The starting design was a 121-residue nanobody (VHH) set against the target, a BppU N-terminal domain-containing protein, with all three CDRs and part of its framework in contact.

Target sequence: MAGLHNVEIIQGSTFTLEIQWKDASDTPISLDGMLINMQIRKSFEDNDTPLIDLSLGNGITYTGDIGGMIITIPANITRNLKQSTAKYDIEITNGDQVINLLRGNVNIIGEITR

Starting design: QVQLVESGGGLVQAGGSLRLSCAASGFTENIIMMYWYRQAPGKEREWVAAIIVADDSTRYADSVKGRFTISRDNAKNTVYLQMNSLKPEDTAVYYCNVEEFSTGPGGENYWGQGTQVTVSA

Folding the sequences together gives this model.
Amino acid sequence: MAGLHNVEIIQGSTFTLEIQWKDASDTPISLDGMLINMQIRKSFEDNDTPLIDLSLGNGITYTGDIGGMIITIPANITRNLKQSTAKYDIEITNGDQVINLLRGNVNIIGEITR
Amino acid sequence: QVQLVESGGGLVQAGGSLRLSCAASGFTENIIMMYWYRQAPGKEREWVAAIIVADDSTRYADSVKGRFTISRDNAKNTVYLQMNSLKPEDTAVYYCNVEEFSTGPGGENYWGQGTQVTVSA
Repeated sequence: MAGLHNVEIIQGSTFTLEIQWKDASDTPISLDGMLINMQIRKSFEDNDTPLIDLSLGNGITYTGDIGGMIITIPANITRNLKQSTAKYDIEITNGDQVINLLRGNVNIIGEITR
Repeated sequence: QVQLVESGGGLVQAGGSLRLSCAASGFTENIIMMYWYRQAPGKEREWVAAIIVADDSTRYADSVKGRFTISRDNAKNTVYLQMNSLKPEDTAVYYCNVEEFSTGPGGENYWGQGTQVTVSA
């Protein structure tokens, strides 16, 4: 079962999320040789295209710690997201194995300052 | 397009220091990450360090923590790698890499041509 973690994206602000993948004994798990993908989607039917589609080398990078990754979405991209609630997950692919690492809601909220 | 030129490599004795530079042109507001990688002969390319453009926070591979520092000078569009306490194991071609964000799958990664660092015993 994927971990459940809800996040907020503030329109016009840079979004960051830092994660360290660990096993049940709280031991970090190496990301070496693995693919990492994250998608944000509206839960509305007929939406075949994600709002945001991230991967290692596009919005996801290593932190330097074992199992560590950081997710970044720049401000000019978040500015163009409409206020809403969306869903996301993060998948790790190791050969034929696909692991859902984390999932949750994304609450996209408006900026006050203009 | 983003274009990258590395410099500052050379031959140095173990325990010495070098400062690598990567001059960048063609920056867009979608550039989100800047990296240093290295590749030793006969080995796969290895991530070394990253700097997040939005806030200049930095990340390092375990093998270089405490010895290497990534930084940048936005006014000069230059990324640096200060390498201290160099070891023969640090011998490699060093590459800078810049990540341009995309909302779709895959992004643009721009690579320099590399600069050789050789650390002698």

Numbering runs sequentially along each chain and follows no antibody scheme. Nothing was measured in a lab: structures were predicted, and each effect was judged from the modelled interface.

CDR3 lay along the target's D53 to G59 stretch, making several backbone hydrogen bonds, while its F101 nestled among target L54, G59, I73, P74 and I77. CDR1 reached target T61, P74 and N76, and CDR2 touched target T14, T63 and I70. The binder's R59 and K65 formed salt bridges with target E18 and D65, respectively.

## Variant 1: N30→F and N109→D

With N30→F in CDR1 and N109→D in CDR3, computed binding went down. The two asparagines had hydrogen-bonded to target N76 and the backbone of target G57, respectively. Phenylalanine cannot make such a bond, and aspartate cannot donate one, but the variant had no reliable pose in which to check either explanation.

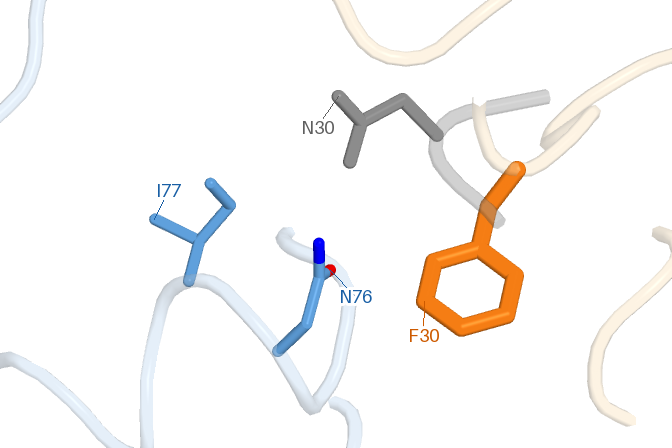
N30→F overlaid on the earlier pose near target N76 and I77, with the old side chain gray, the new one orange and target residues blue. These views use one predicted model apiece and draw its polar contacts as dashes; the text counts only contacts that most of the models share.

## Variant 2: I32→V and G107→A

Pairing I32→V in CDR1 with G107→A in CDR3 was predicted to weaken binding. I32 had rested on target P74, and G107 had only grazed target N58. The complex could not be modelled with confidence. Alanine may have restricted a turn that needed glycine, though the pair was not separated.

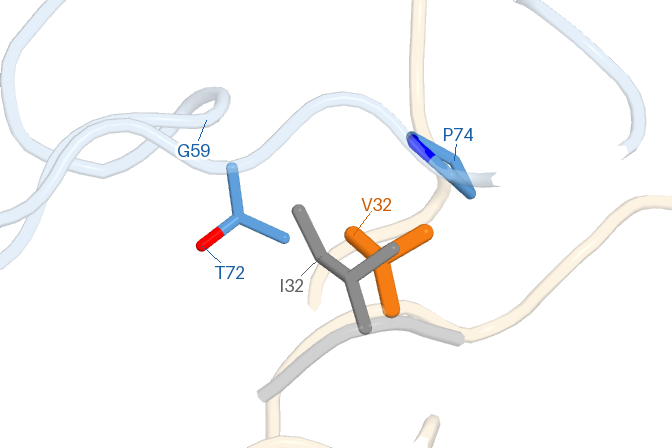
I32→V with target G59, T72 and P74.

## Variant 3: Y35→R and N109→R

The variant carrying Y35→R and N109→R was a poorer predicted binder. In CDR1, Y35 had both lain against target T61 and hydrogen-bonded to it, while N109 had bonded to target G57. Long, charged arginines may suit these neutral partners badly, although their placement remained uncertain.

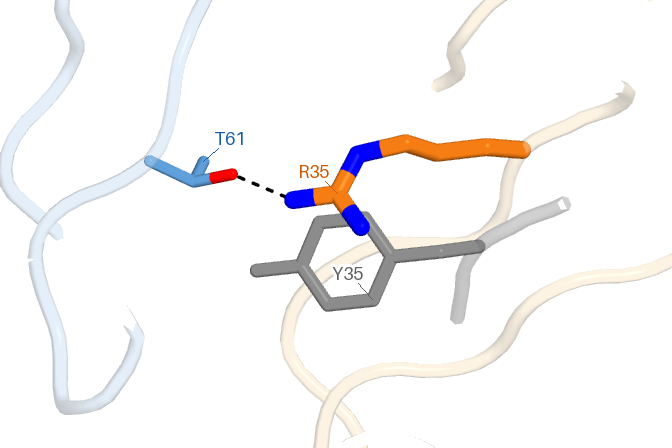
Y35→R beside target T61.

## Variant 4: T103→P

T103→P in CDR3 strengthened the modelled interaction and entered the working design. Like threonine, proline touched target I77 and made a backbone hydrogen bond with target D53, presumably through its carbonyl. The unchanged contacts do not explain the gain. Proline may have stiffened the loop in its bound shape.

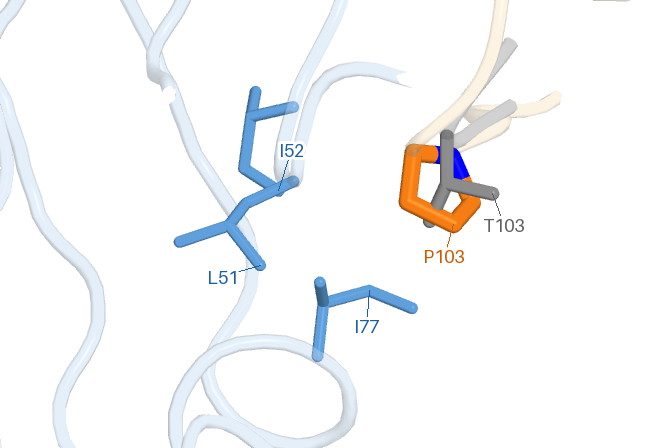
T103→P with target L51, I52 and I77.

## Variant 5: R59→M

Computed binding fell sharply with R59→M in CDR2. Arginine had paired with target E18 and leaned on target T63. Methionine has a long aliphatic chain but no charge, so the salt bridge may have mattered in this particular design. No dependable pose emerged.

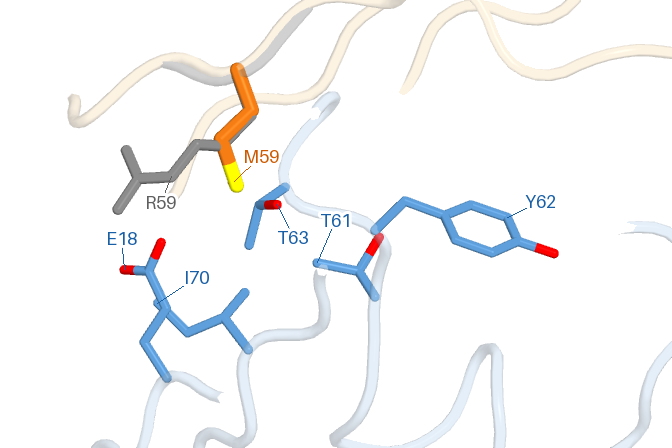
R59→M overlaid on the earlier pose among target E18, T61, Y62, T63 and I70.

## Variant 6: Y35→S and S102→E

Together, Y35→S and the CDR3 mutation S102→E were predicted to impair binding severely. Serine is probably too short to reproduce the tyrosine's contacts with target T61. S102 had bonded to target N58 through its backbone, which glutamate could in principle also do. With the pose unresolved, neither mutation could be singled out.

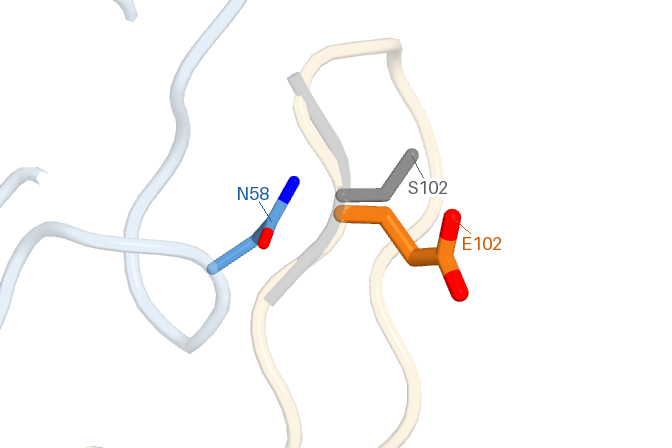
S102→E beside target N58.

## Variant 7: R59→N

R59→N gave a much poorer predicted binder, with no trustworthy placement on the target. Asparagine has neither the charge to pair with target E18 nor the length that had let arginine lie against target T63. Like methionine, it failed to stand in for arginine in this background.

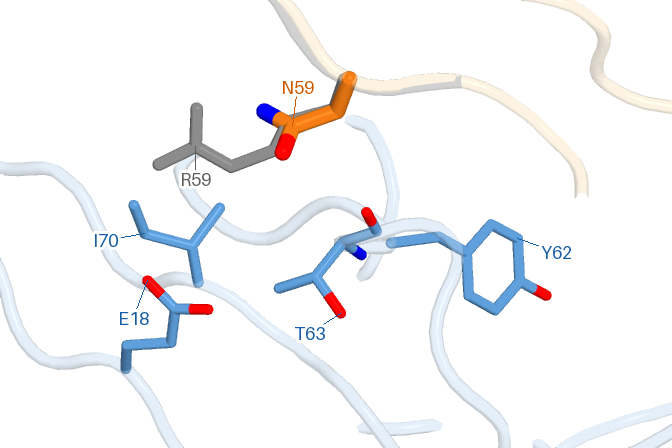
R59→N overlaid on the earlier pose near target E18, Y62, T63 and I70.

## Variant 8: F101→E

The modelled interaction became far weaker with F101→E in CDR3. The ring had sat against target L54, G59, I73, P74 and I77, a largely nonpolar patch. Burying a carboxylate there would probably be costly, and the variant had no convincing pose.

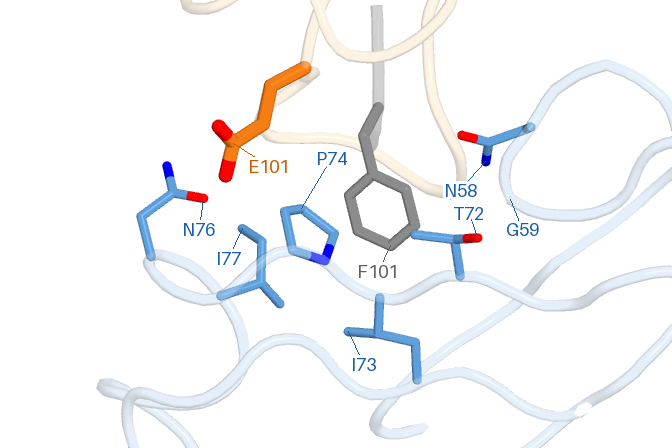
F101→E overlaid on the earlier pose among target N58, G59, T72, I73, P74, N76 and I77.

## Variant 9: I32→Y and G107→R

Combining I32→Y with G107→R drove computed binding steeply down. Both added bulk, one where the binder met target P74 and the other where it skimmed target N58. Crowding or lost loop flexibility is plausible, but the model was too uncertain to show either.

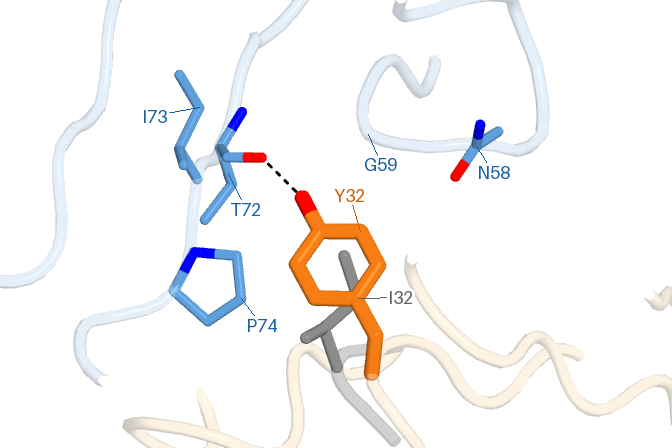
I32→Y with target N58, G59, T72, I73 and P74.

## Variant 10: M33→F

M33→F in CDR1 was predicted to improve binding and was carried forward. Methionine had touched only target T61, whereas phenylalanine spread across target G59, I60, T61 and T72. A flat ring probably covers this surface well because glycine and threonine leave it shallow and accessible.

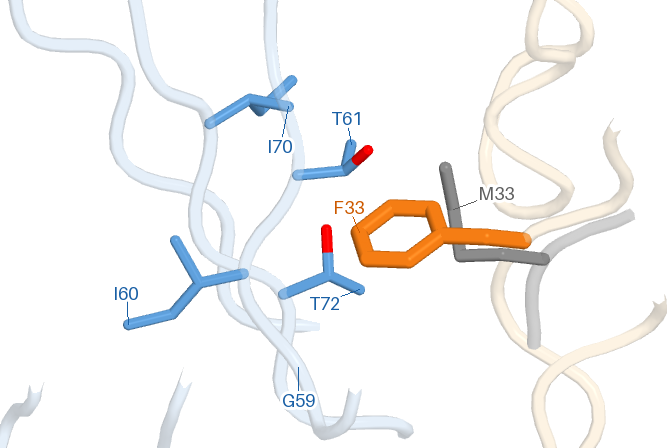
M33→F against target G59, I60, T61, I70 and T72.

## Variant 11: F33→H and P105→F

F33→H with P105→F in CDR3 made a far poorer predicted binder. Histidine kept target G59 and T61 and hydrogen-bonded to target T72, but lost target I60. F105 only brushed target D53, where proline had fitted closely, and a backbone hydrogen bond between binder G104 and target N58 disappeared. The new polar contact apparently could not offset poorer packing and a disturbed loop.

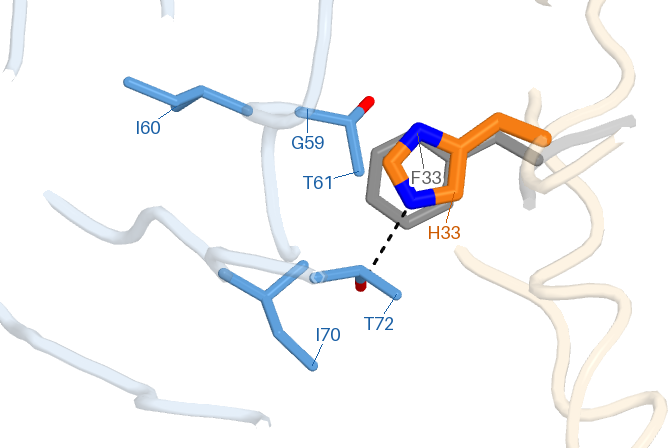
F33→H against target G59, I60, T61, I70 and T72.

## Variant 12: I52→D and S102→G

Introducing I52→D in CDR2 alongside S102→G greatly weakened the modelled interaction. Binder I52 had rested on target I70, an unwelcoming neighbour for a charge. Glycine may also have loosened the backbone that bonded to target N58. Both remain conjectures, since no clear pose was found.

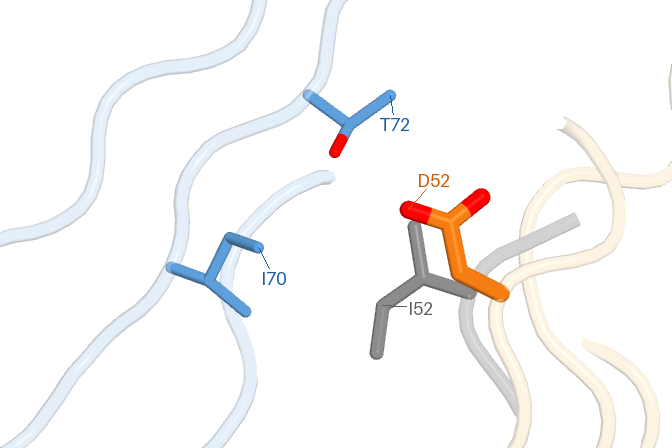
I52→D overlaid on the earlier pose near target I70 and T72.

## Variant 13: E29→K and N30→F

Computed binding dropped with the CDR1 pair E29→K and N30→F. In the working design, both original residues hydrogen-bonded to target N76. Lysine made no lasting contact, and phenylalanine lay against target P74 and N76 without the bond. This edge of the site seems to prefer polar partners, although N30→F was never tried alone.

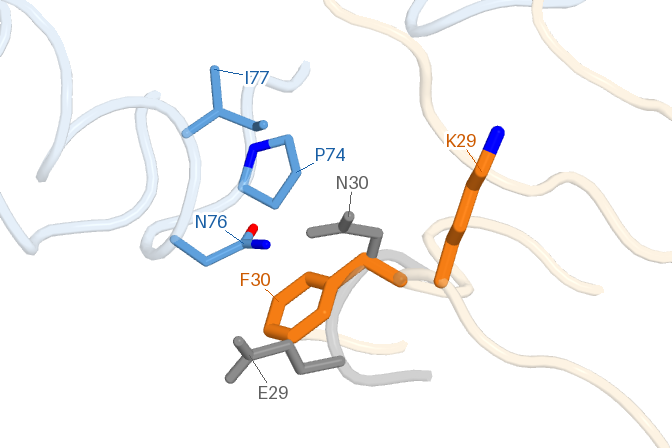
N30→F and E29→K near target P74, N76 and I77.

## Variant 14: I32→V and N109→H

I32→V with N109→H yielded a better predicted binder, and both joined the working design. Valine kept the contact with target P74. Histidine preserved the hydrogen bond to the backbone of target G57 and also packed against that residue, while binder F101 gained a contact with target N58. I32→V had been part of a weaker pair in variant 2, so its effect may depend on its partner or background.

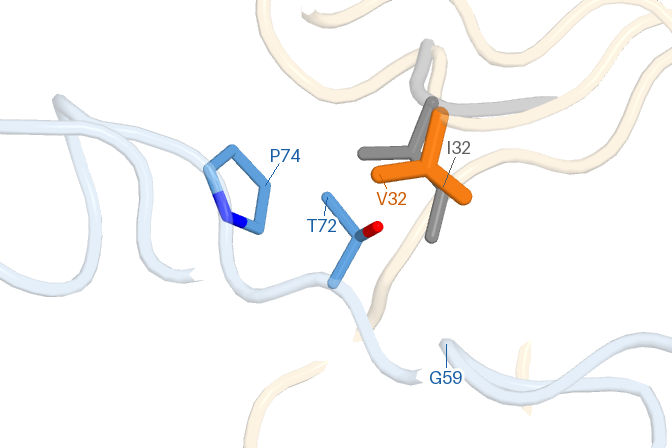
I32→V with target G59, T72 and P74.

## Variant 15: I52→L and R59→M

The CDR2 pair I52→L and R59→M was predicted to strengthen binding, and both were kept. Leucine touched target T72 where isoleucine had touched target I70. Methionine stayed on target T63 but gave up the salt bridge to target E18, and binder F33 lost target I60.

These contacts do not readily explain the gain. R59→M alone had sharply lowered computed binding in variant 5, so L52 or the mutations adopted in between probably made the salt bridge dispensable.

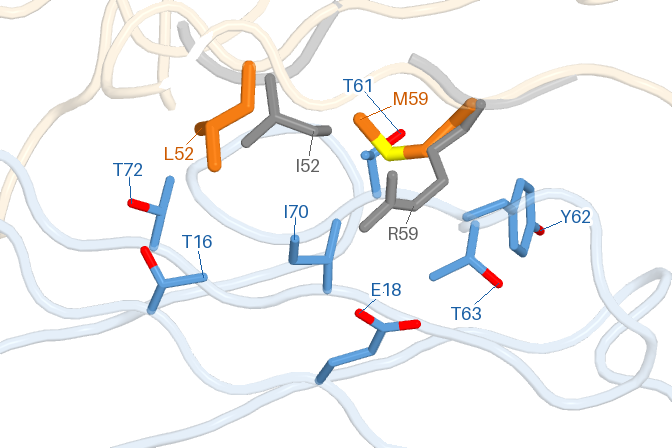
R59→M and I52→L with target T16, E18, T61, Y62, T63, I70 and T72.

## Variant 16: F33→M and M59→R

Restoring two starting residues through F33→M and M59→R sent computed binding far down. F33 had covered target G59, T61, I70 and T72, but methionine held only T61, and binder V32 lost target T72 too. Arginine touched target T63 without recovering its salt bridge. The shrunken contact at position 33 agrees with variant 10, though arginine may have contributed.

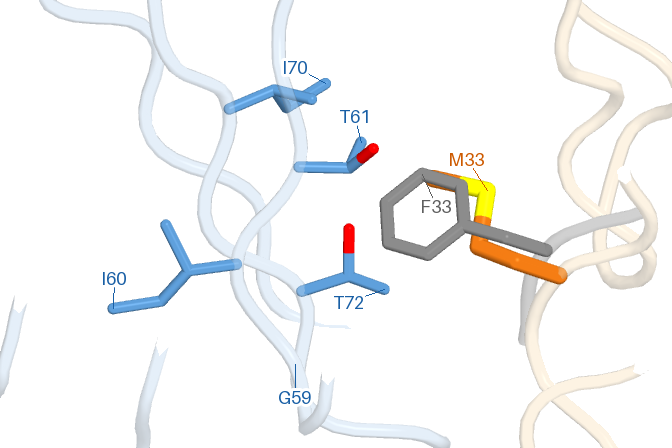
F33→M against target G59, I60, T61, I70 and T72.

## Variant 17: A54→S and F101→L

A54→S in CDR2 together with F101→L was predicted to weaken binding greatly, and the pose became unreliable. Alanine had touched target T14, while F101 had occupied the patch around target L54, I73, P74 and I77. Leucine is nonpolar but smaller and not flat, so the patch may need a full ring. An effect of the serine cannot be excluded.

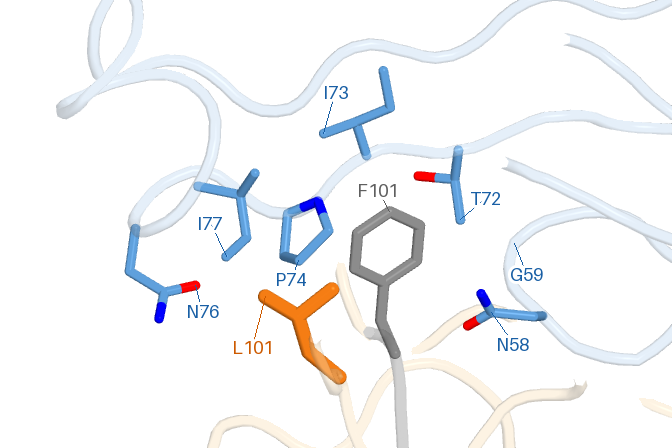
F101→L overlaid on the earlier pose among target N58, G59, T72, I73, P74, N76 and I77.

## Variant 18: P105→Y

With P105→Y, the modelled interaction got much weaker. Tyrosine lost proline's contact with target D53 and bonded to target N58 through its backbone, while binder G104 lost its own bond to N58. Variant 11 had broken the same bond with another aromatic residue here, suggesting that proline shapes the CDR3 tip.

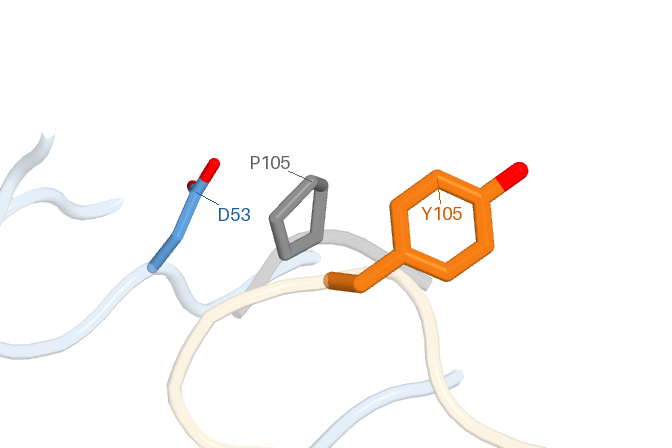
P105→Y beside target D53.

## The resulting design and the target's preferences

The best design overall was variant 15, carrying I32→V, M33→F, I52→L, R59→M, T103→P and N109→H. It was a far better predicted binder than the start, with a confidently modelled interface.

Final design: QVQLVESGGGLVQAGGSLRLSCAASGFTENIVFMYWYRQAPGKEREWVAAILVADDSTMYADSVKGRFTISRDNAKNTVYLQMNSLKPEDTAVYYCNVEEFSPGPGGEHYWGQGTQVTVSA

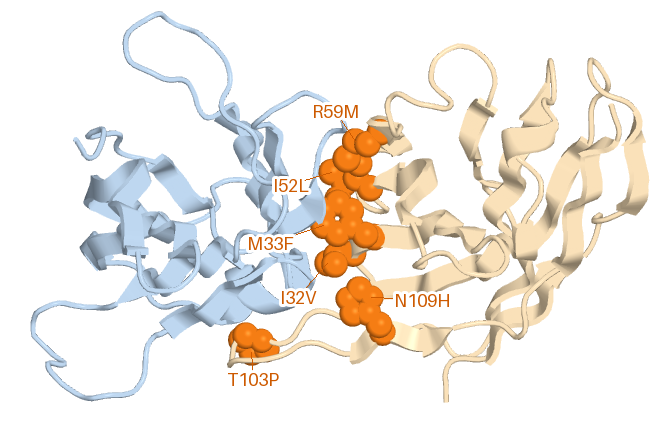
The whole final complex, with the target pale blue, the binder pale orange and side chains that differ from the start as orange spheres.

The predictions favored two phenylalanines at the core: binder F101 in the patch formed by target L54, I73, P74 and I77, and binder F33 across target G59, T61, I70 and T72. They also favored a CDR3 braced by P103 and P105, presenting its backbone to target D53 and N58. Both individually tested gains came from this core and loop, at positions 33 and 103.

Around them, the better designs kept binder E29 and N30 as polar partners for target N76, Y35 on target T61, and a hydrogen-bond donor at 109 for target G57. Aliphatic residues suited binder positions 32 and 52. Methionine at 59 was favored only in the later background with L52, so those two are best moved together.

The clearest things to avoid were a negative charge at binder position 101, an aromatic ring at 105, and removing R59 on its own from the early design. On evidence from paired mutations only, the predictions also disfavored replacing Y35, S102 or G107, shrinking F101, enlarging position 32 or placing an acid at 52.